Edits to a minibinder against a bacterial HTH-type transcriptional regulator

The starting design is an 84-residue helical minibinder that lays its first helix against a bacterial helix-turn-helix (HTH) transcriptional regulator.

Target sequence: MSLDRVFKALASEVRREILDALREGPKTTGELVMRFPDLSRFAVMQHLKVLWRARLVVSKKQGRERHNFLNPVPIRQVYERWVTKYEGLWAGALTELKRRAEAACARRGDEVHPTSPGVSLRRETRGGRT

Starting binder sequence: GKSLRQVADEELSSVDDLYFEFVDKHPEYDNADSPAGIAYQAAIKALEPYFAKENSPENIARVEALGEKLKAELRKEFAILAAQ

In silico complex, binder last:
């Protein structure tokens, strides 16, 4: 599986907007084209080809219509491979602030305290009990 | 019955399929400026306004007739290009 194709596909605002539209549910190519009035159908089709090759969108013919479906699996693969890996590169304060914000949201969304660079050892695991 | 938007989408999808199948076999024509790309874009430009037209039996009949005419023209054009 090639994550290079996934990164290339995600490196376009138009293609990210197509993916966002498909989060609402499957759409025909015509429905997607209507979302981009400044782009020709040809241009949208070229973007769709890039998304299909990256397996971020699956095209299925249903009767005489062609529907496009979001496939989130490659996005999850990027998250698991790169986001967690890069979190280890940041100084502990930023990582701990993120974890504290996530814990606060799970308990009722309290705002995170102002950042403190020395608070790197806080709850690494999201045991989340309370 | 199908709505005008549904029928227009079907006609556009079938035009897309004709172009897609042709350039899959003839990748040299897979660009906006090629004879096949120009013909495809003209067909799409003729059909796309039907997404905004009033949903009426008259407009459904018009888009169906136009779609069949455009697909026949594209098949002839692509056959000529394939023979070159």

Along helix 1 of the binder, Glu11 forms a salt bridge with target Arg64, Asp16 with target Arg41, and Asp17 with target Lys61 and Arg66. Binder Phe20 rests on target Met45, Lys49 and Trp52, and Asp30, in the binder's following loop, pairs with that same lysine. Binder Tyr19, Ala32, Tyr40 and Gln41 gather around target Phe42.

All structures and binding effects here, however plausible, are computed rather than measured. Each trial makes one edit to the reference, meaning the best design so far.

Trial 1. The predicted grip of the S14E variant on the target tightens. Ser14, on binder helix 1, only grazes target Arg64, whereas the longer, negatively charged glutamate forms a salt bridge with it. That pairing probably accounts for the gain, and the variant becomes the reference.

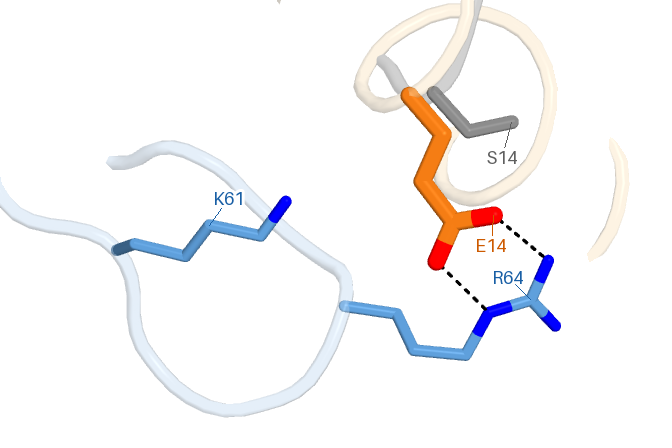
S14E beside target Lys61 and Arg64, with the old side chain in gray, the new one in orange and target residues in blue. In every panel, a dashed line is a polar contact in that particular model; the discussion ignores those that don't recur across predictions.

Trial 2. The binder with K71N is expected to bind about as avidly as the reference. Lys71, on binder helix 3, lies near the like charge of target Arg64, while asparagine has no lasting target contact. Binder Glu14 also gains a salt bridge to target Lys61. Both changes look helpful, yet no benefit shows, and the edit is not kept.

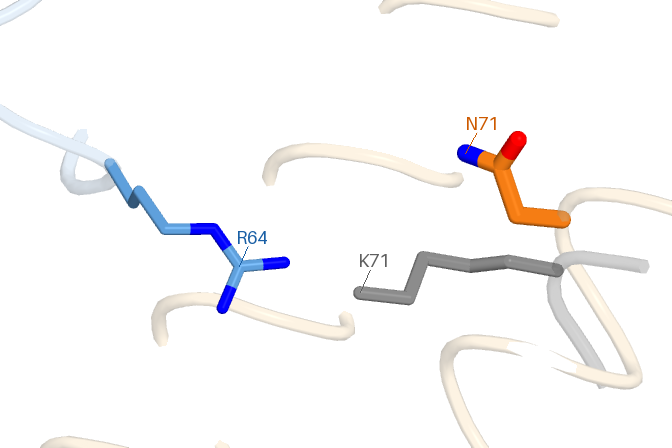
K71N shown with target Arg64.

Trial 3. The predicted consequence of D16S is greatly weakened binding. Asp16, on binder helix 1, pairs with target Arg41 and lies against target Met45. Serine is shorter and uncharged, and the variant cannot be placed reliably on the target, so the lost salt bridge is only an inferred cause. Asp16 stays.

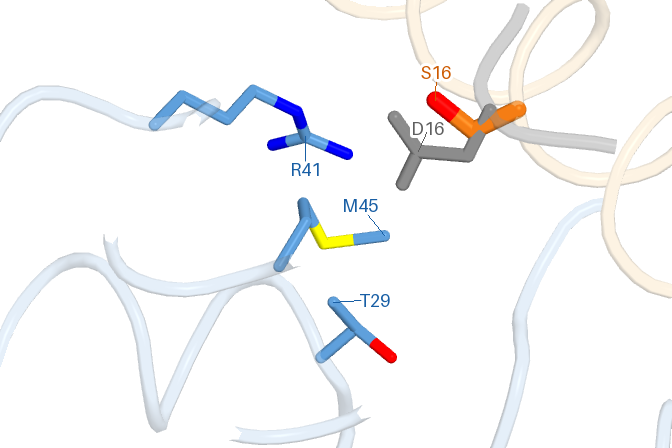
D16S among target Thr29, Arg41 and Met45.

Trial 4. Should the binder carry F20L, its affinity is predicted to rise. In the current reference, Phe20 on helix 1 contacts target Met45 and Lys49 but no longer Trp52, while leucine meets all three. The smaller, branched side chain may settle into this patch more easily than a rigid ring. F20L joins S14E in the reference.

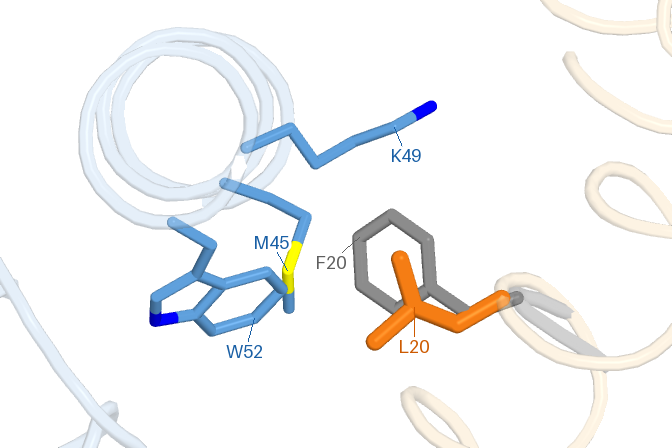
F20L with target Met45, Lys49 and Trp52.

Trial 5. For L20R, the computed binding verdict is unfavorable. Arginine still touches target Trp52, but gives up target Met45 and Lys49 and lies against target Arg66. Trading nonpolar packing for a meeting of positive charges is the likely cost, and the reference keeps Leu20.

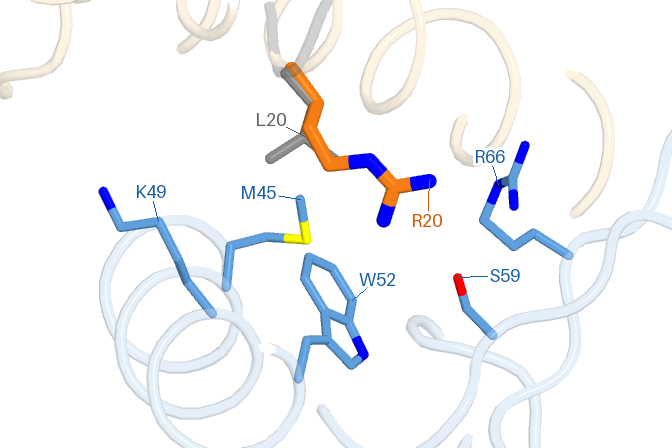
L20R with target Met45, Lys49, Trp52 and Arg66.

Trial 6. The modelled grip of the S13R variant loosens sharply. Ser13, on binder helix 1, hydrogen-bonds to the backbone of target Arg66. Arginine bonds instead to the backbone of target Arg64 and spreads over target Arg64, Glu65 and Arg66, bringing its charge near target Lys61 and Arg64. Binder Asp9 and Glu10 lose contacts with target Thr28 and Glu65, respectively. Repulsion and crowding plausibly outweigh a new hydrogen bond from binder Asp30 to target Gln46. The edit is dropped.

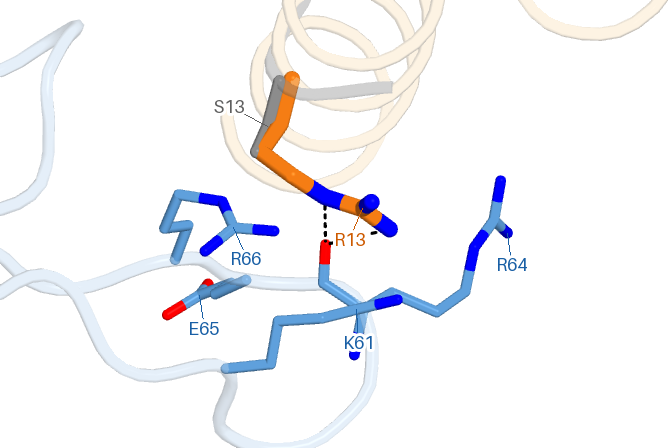
S13R with target Lys61, Arg64, Glu65 and Arg66.

Trial 7. The binder with D9N is predicted to bind more avidly than the reference. Asp9, on binder helix 1, hydrogen-bonds to target Thr28 but sits near the negative charge of target Glu65. Neutral asparagine loses that bond and merely brushes target Gly30 and Glu65. Binder Glu10 also stops crowding the charge of target Glu65, and hydrogen bonds appear from binder Gln6 to that glutamate and from binder Asp30 to target Gln46. Relief of repulsion is a reasonable reading, and D9N is carried forward.

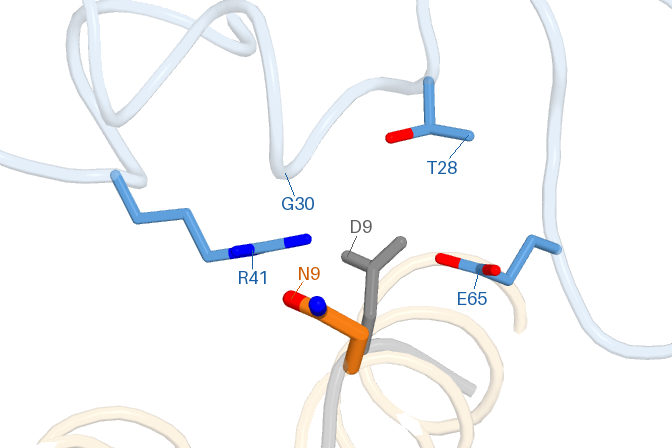
D9N with target Thr28, Gly30, Arg41 and Glu65.

Trial 8. The computed consequence of D16N is much weaker binding. Asparagine nearly matches aspartate in size and shape, yet no dependable bound arrangement emerges. This points to the negative charge facing target Arg41 as the important feature. The reference is unchanged.

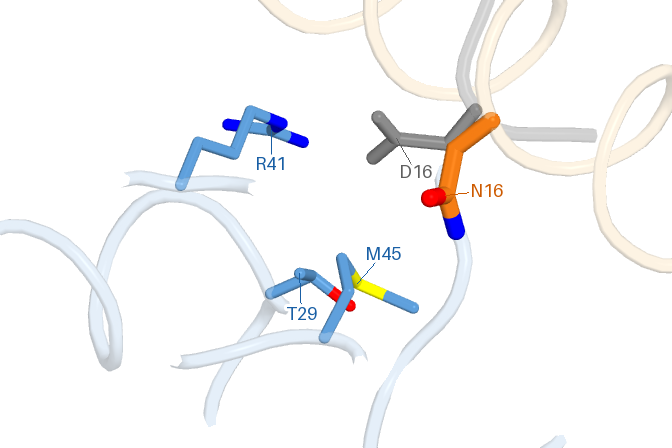
D16N with target Thr29, Arg41 and Met45.

Trial 9. If the binder carries K2Y, its predicted affinity holds steady. Lys2, in the binder's N-terminal loop, is near positively charged target Arg64, and tyrosine makes no persistent contact. The repulsion it removes appears to matter little, so the edit is set aside.

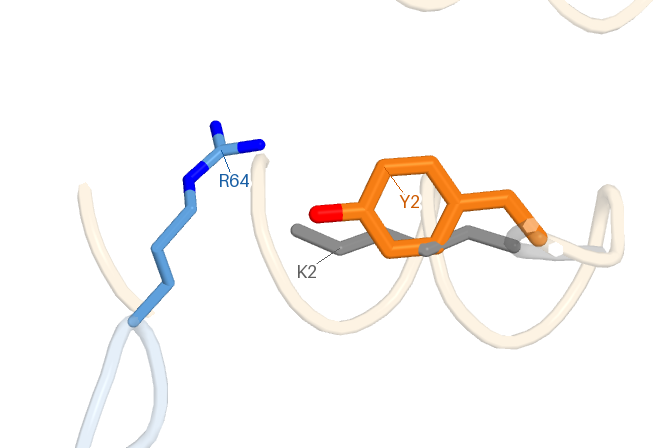
K2Y shown with target Arg64.

Trial 10. For K2E, the predicted binding verdict is neutral. Reversing the charge could in principle attract target Arg64, but the glutamate finds no stable partner, and binder Glu10 stops resting on target Glu65. The reference keeps Lys2.

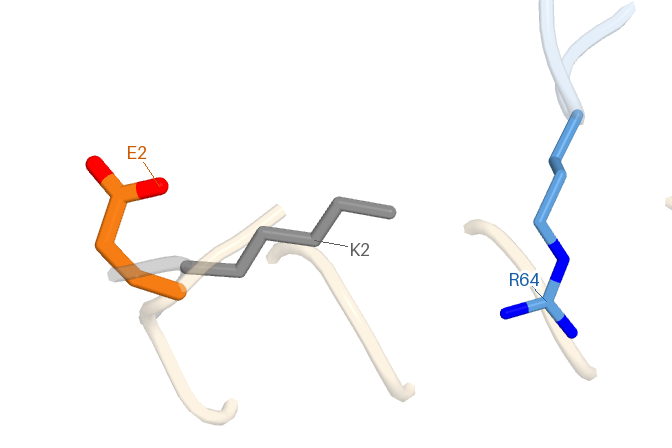
K2E shown with target Arg64.

Trial 11. The predicted grip of the D16R variant loosens greatly. A long, positive side chain replaces the aspartate that pairs with target Arg41, presumably turning attraction into repulsion. The modelled complex is too uncertain to give new contacts, and the edit is dropped.

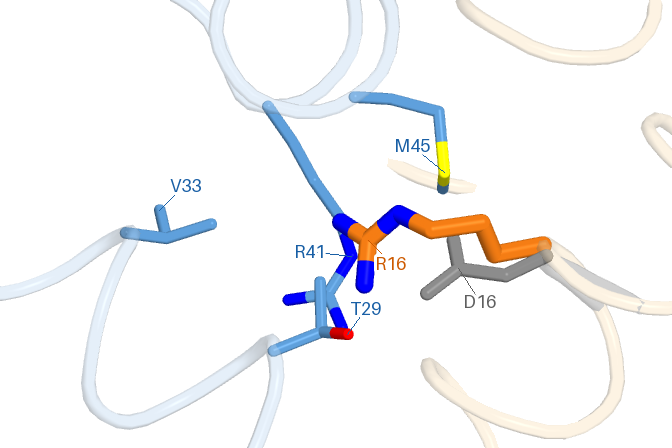
D16R laid onto the reference's pose, with target Thr29, Val33, Arg41 and Met45.

Trial 12. The binder with N31D is expected to bind about as avidly as the reference. Asparagine and aspartate both just skim target Phe42 from this binder loop, and the added charge gains no partner. The edit is not kept.

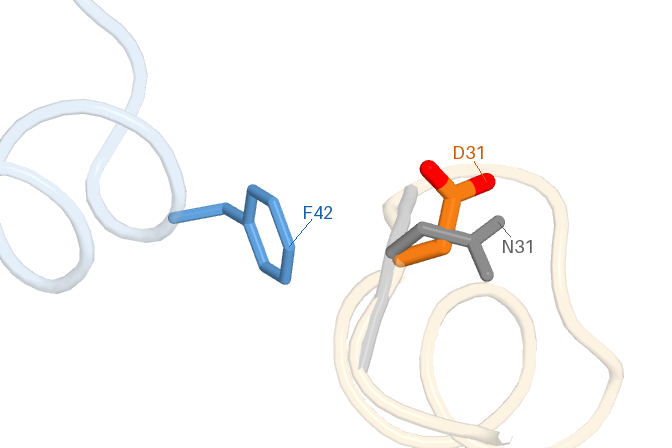
N31D beside target Phe42.

Trial 13. The modelled consequence of D30V is weakened binding. Binder Asp30 reaches from its loop to hydrogen-bond with target Gln46 and form a salt bridge with target Lys49. Valine can do neither, and has only glancing contact with these and target Phe42. Binder Tyr19 picks up a bond to target Gln46, while binder Gln6 and Ser13 lose contacts with target Glu65. The missing polar pairings probably explain the decline, and Asp30 stays.

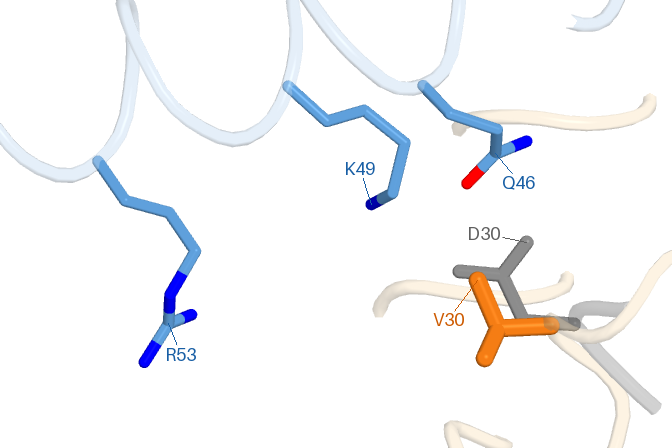
D30V with target Gln46, Lys49 and Arg53.

Trial 14. Should the binder carry D16A, its affinity is predicted to fall steeply. Alanine's methyl group cannot pair with target Arg41 and offers less surface to target Met45. Again there is no trustworthy placement of the binder, consistent with a need for the carboxylate. The reference stands.

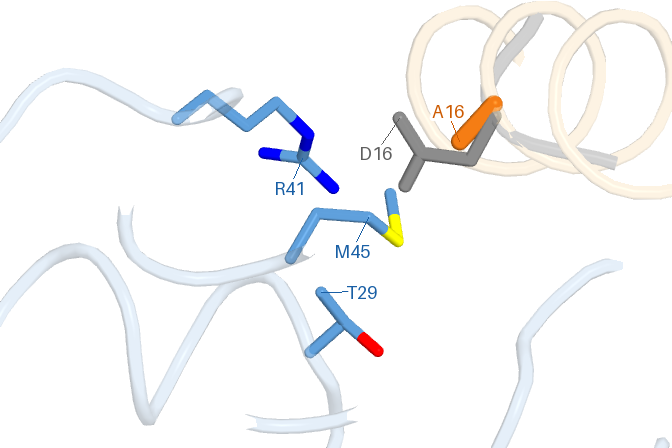
D16A laid onto the reference's pose, with target Thr29, Arg41 and Met45.

Trial 15. For Q6N, the computed binding verdict is neutral. Gln6, on binder helix 1, hydrogen-bonds to target Glu65, and asparagine, one methylene shorter, holds no regular contact. That bond therefore seems to add little, which also argues against crediting it for the gain with D9N. The edit is set aside.

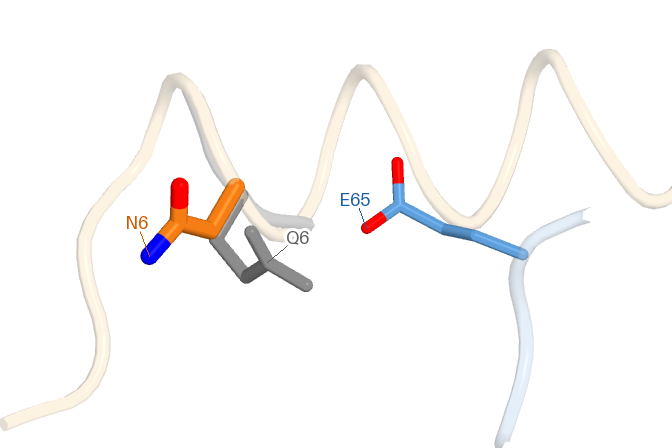
Q6N shown with target Glu65.

Trial 16. The predicted grip of the N31K variant neither tightens nor loosens. Lysine, like asparagine, only grazes target Phe42, and binder Glu10 moves near the like charge of target Glu65 without evident cost. This loop position apparently tolerates either charge, and the reference keeps Asn31.

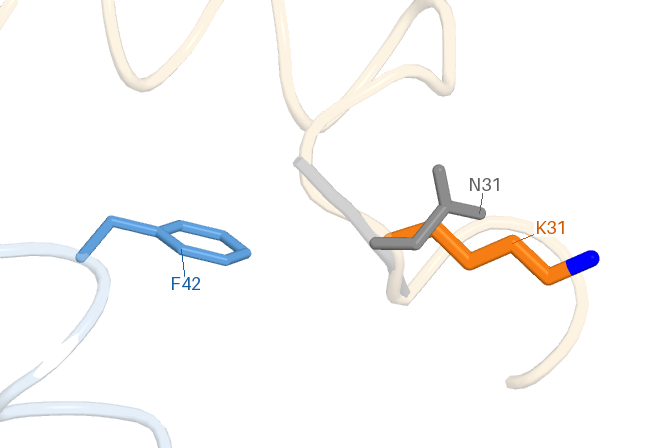
N31K beside target Phe42.

Trial 17. The binder with R5S is predicted to bind about as avidly as the reference. Neither side chain engages the target consistently from this spot early in helix 1. The bond from binder Gln6 to target Glu65 disappears, again with no apparent penalty. The edit is not kept.

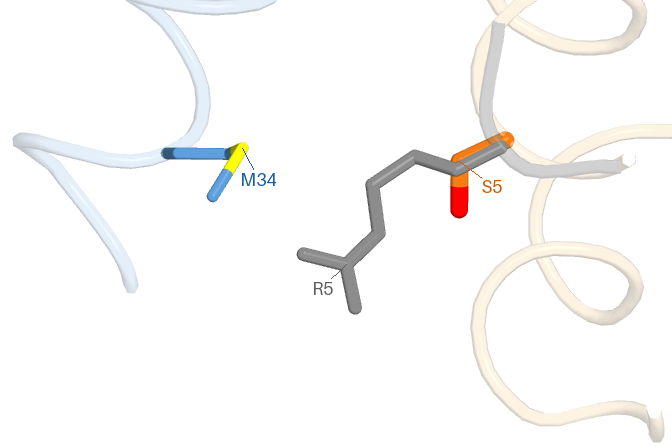
R5S shown with target Met34.

Trial 18. The expected consequence of A32E is preserved binding. Ala32, in the binder loop, lies against target Phe42, and glutamate does likewise, perhaps through the nonpolar base of its side chain. Its charge forms no new pairing, and the reference keeps alanine.

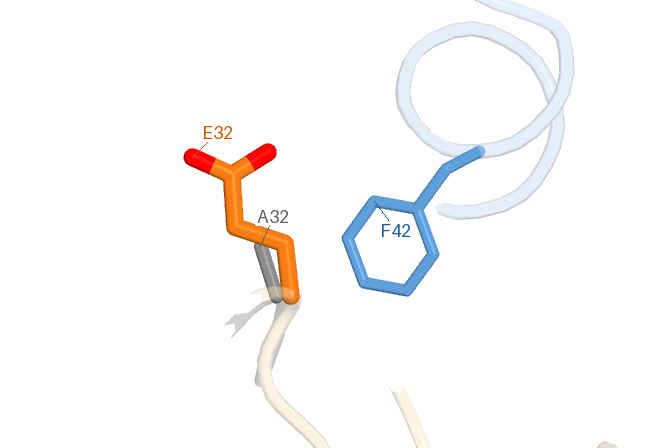
A32E beside target Phe42.

Trial 19. If the binder carries E10K, its predicted affinity falls. Glu10, on binder helix 1, rests on target Arg64 and Glu65 and forms a salt bridge with the arginine. Lysine retains only the packing against that arginine. Binder Glu11 loses its own bridge to target Arg64 as well, and binder Gln6 its bond to target Glu65. Poorer charge matching around the arginine is the likely cause, and the edit is dropped.

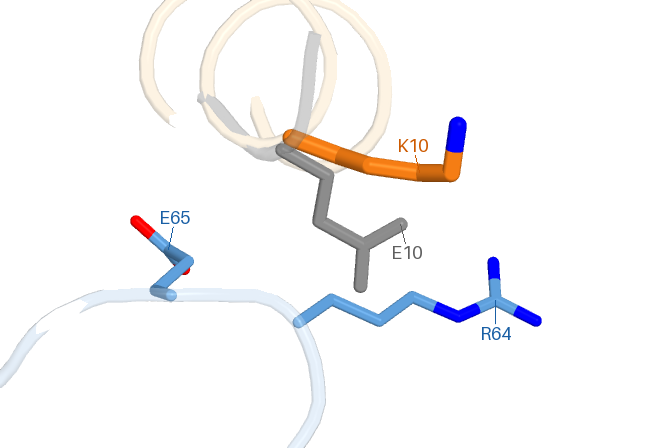
E10K with target Arg64 and Glu65.

The best design overall carries D9N, S14E and F20L. It is predicted to bind far better than the start, and its interface is modelled with confidence.

Final binder sequence: GKSLRQVANEELSEVDDLYLEFVDKHPEYDNADSPAGIAYQAAIKALEPYFAKENSPENIARVEALGEKLKAELRKEFAILAAQ

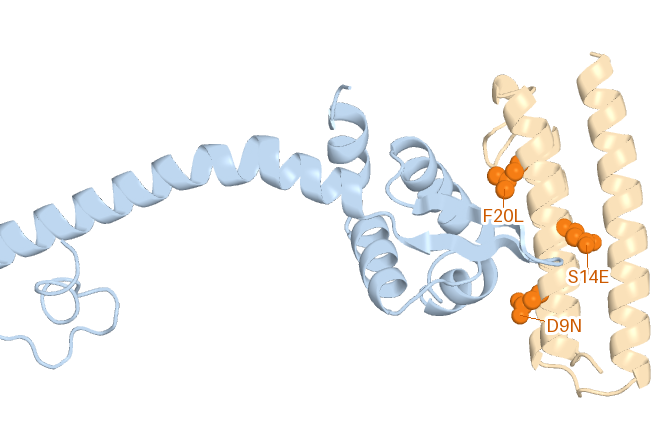
The whole final complex, with the target in pale blue, the binder in pale orange and the side chains that differ from the start as orange spheres.

Against this target, the predictions favor a first helix whose acidic side chains meet specific basic residues. Binder Asp16, opposite target Arg41, is the clearest case, since serine, asparagine, arginine and alanine all do far worse. Glutamates at binder positions 10 and 14 suit target Arg64, and the binder's loop Asp30 suits target Gln46 and Lys49. Acidity is not favored everywhere: at binder position 9, near target Glu65, neutral asparagine does better than aspartate.

The predictions also favor a compact aliphatic side chain at binder position 20, where leucine outperforms phenylalanine and arginine, and small, polar serine over arginine at position 13. The salt bridges of binder Glu11 and Asp17 are present in the final model, as is the packing of binder Tyr19, Tyr40 and Gln41 around target Phe42, though no trial edits those residues. The edits tried at binder positions 2, 5, 6, 31, 32 and 71 make little difference. The changes to avoid, by these predictions, are removing the carboxylate at binder position 16 or 30 and placing positive charge at binder position 10, 13, 16 or 20, close to the target's arginines and lysines.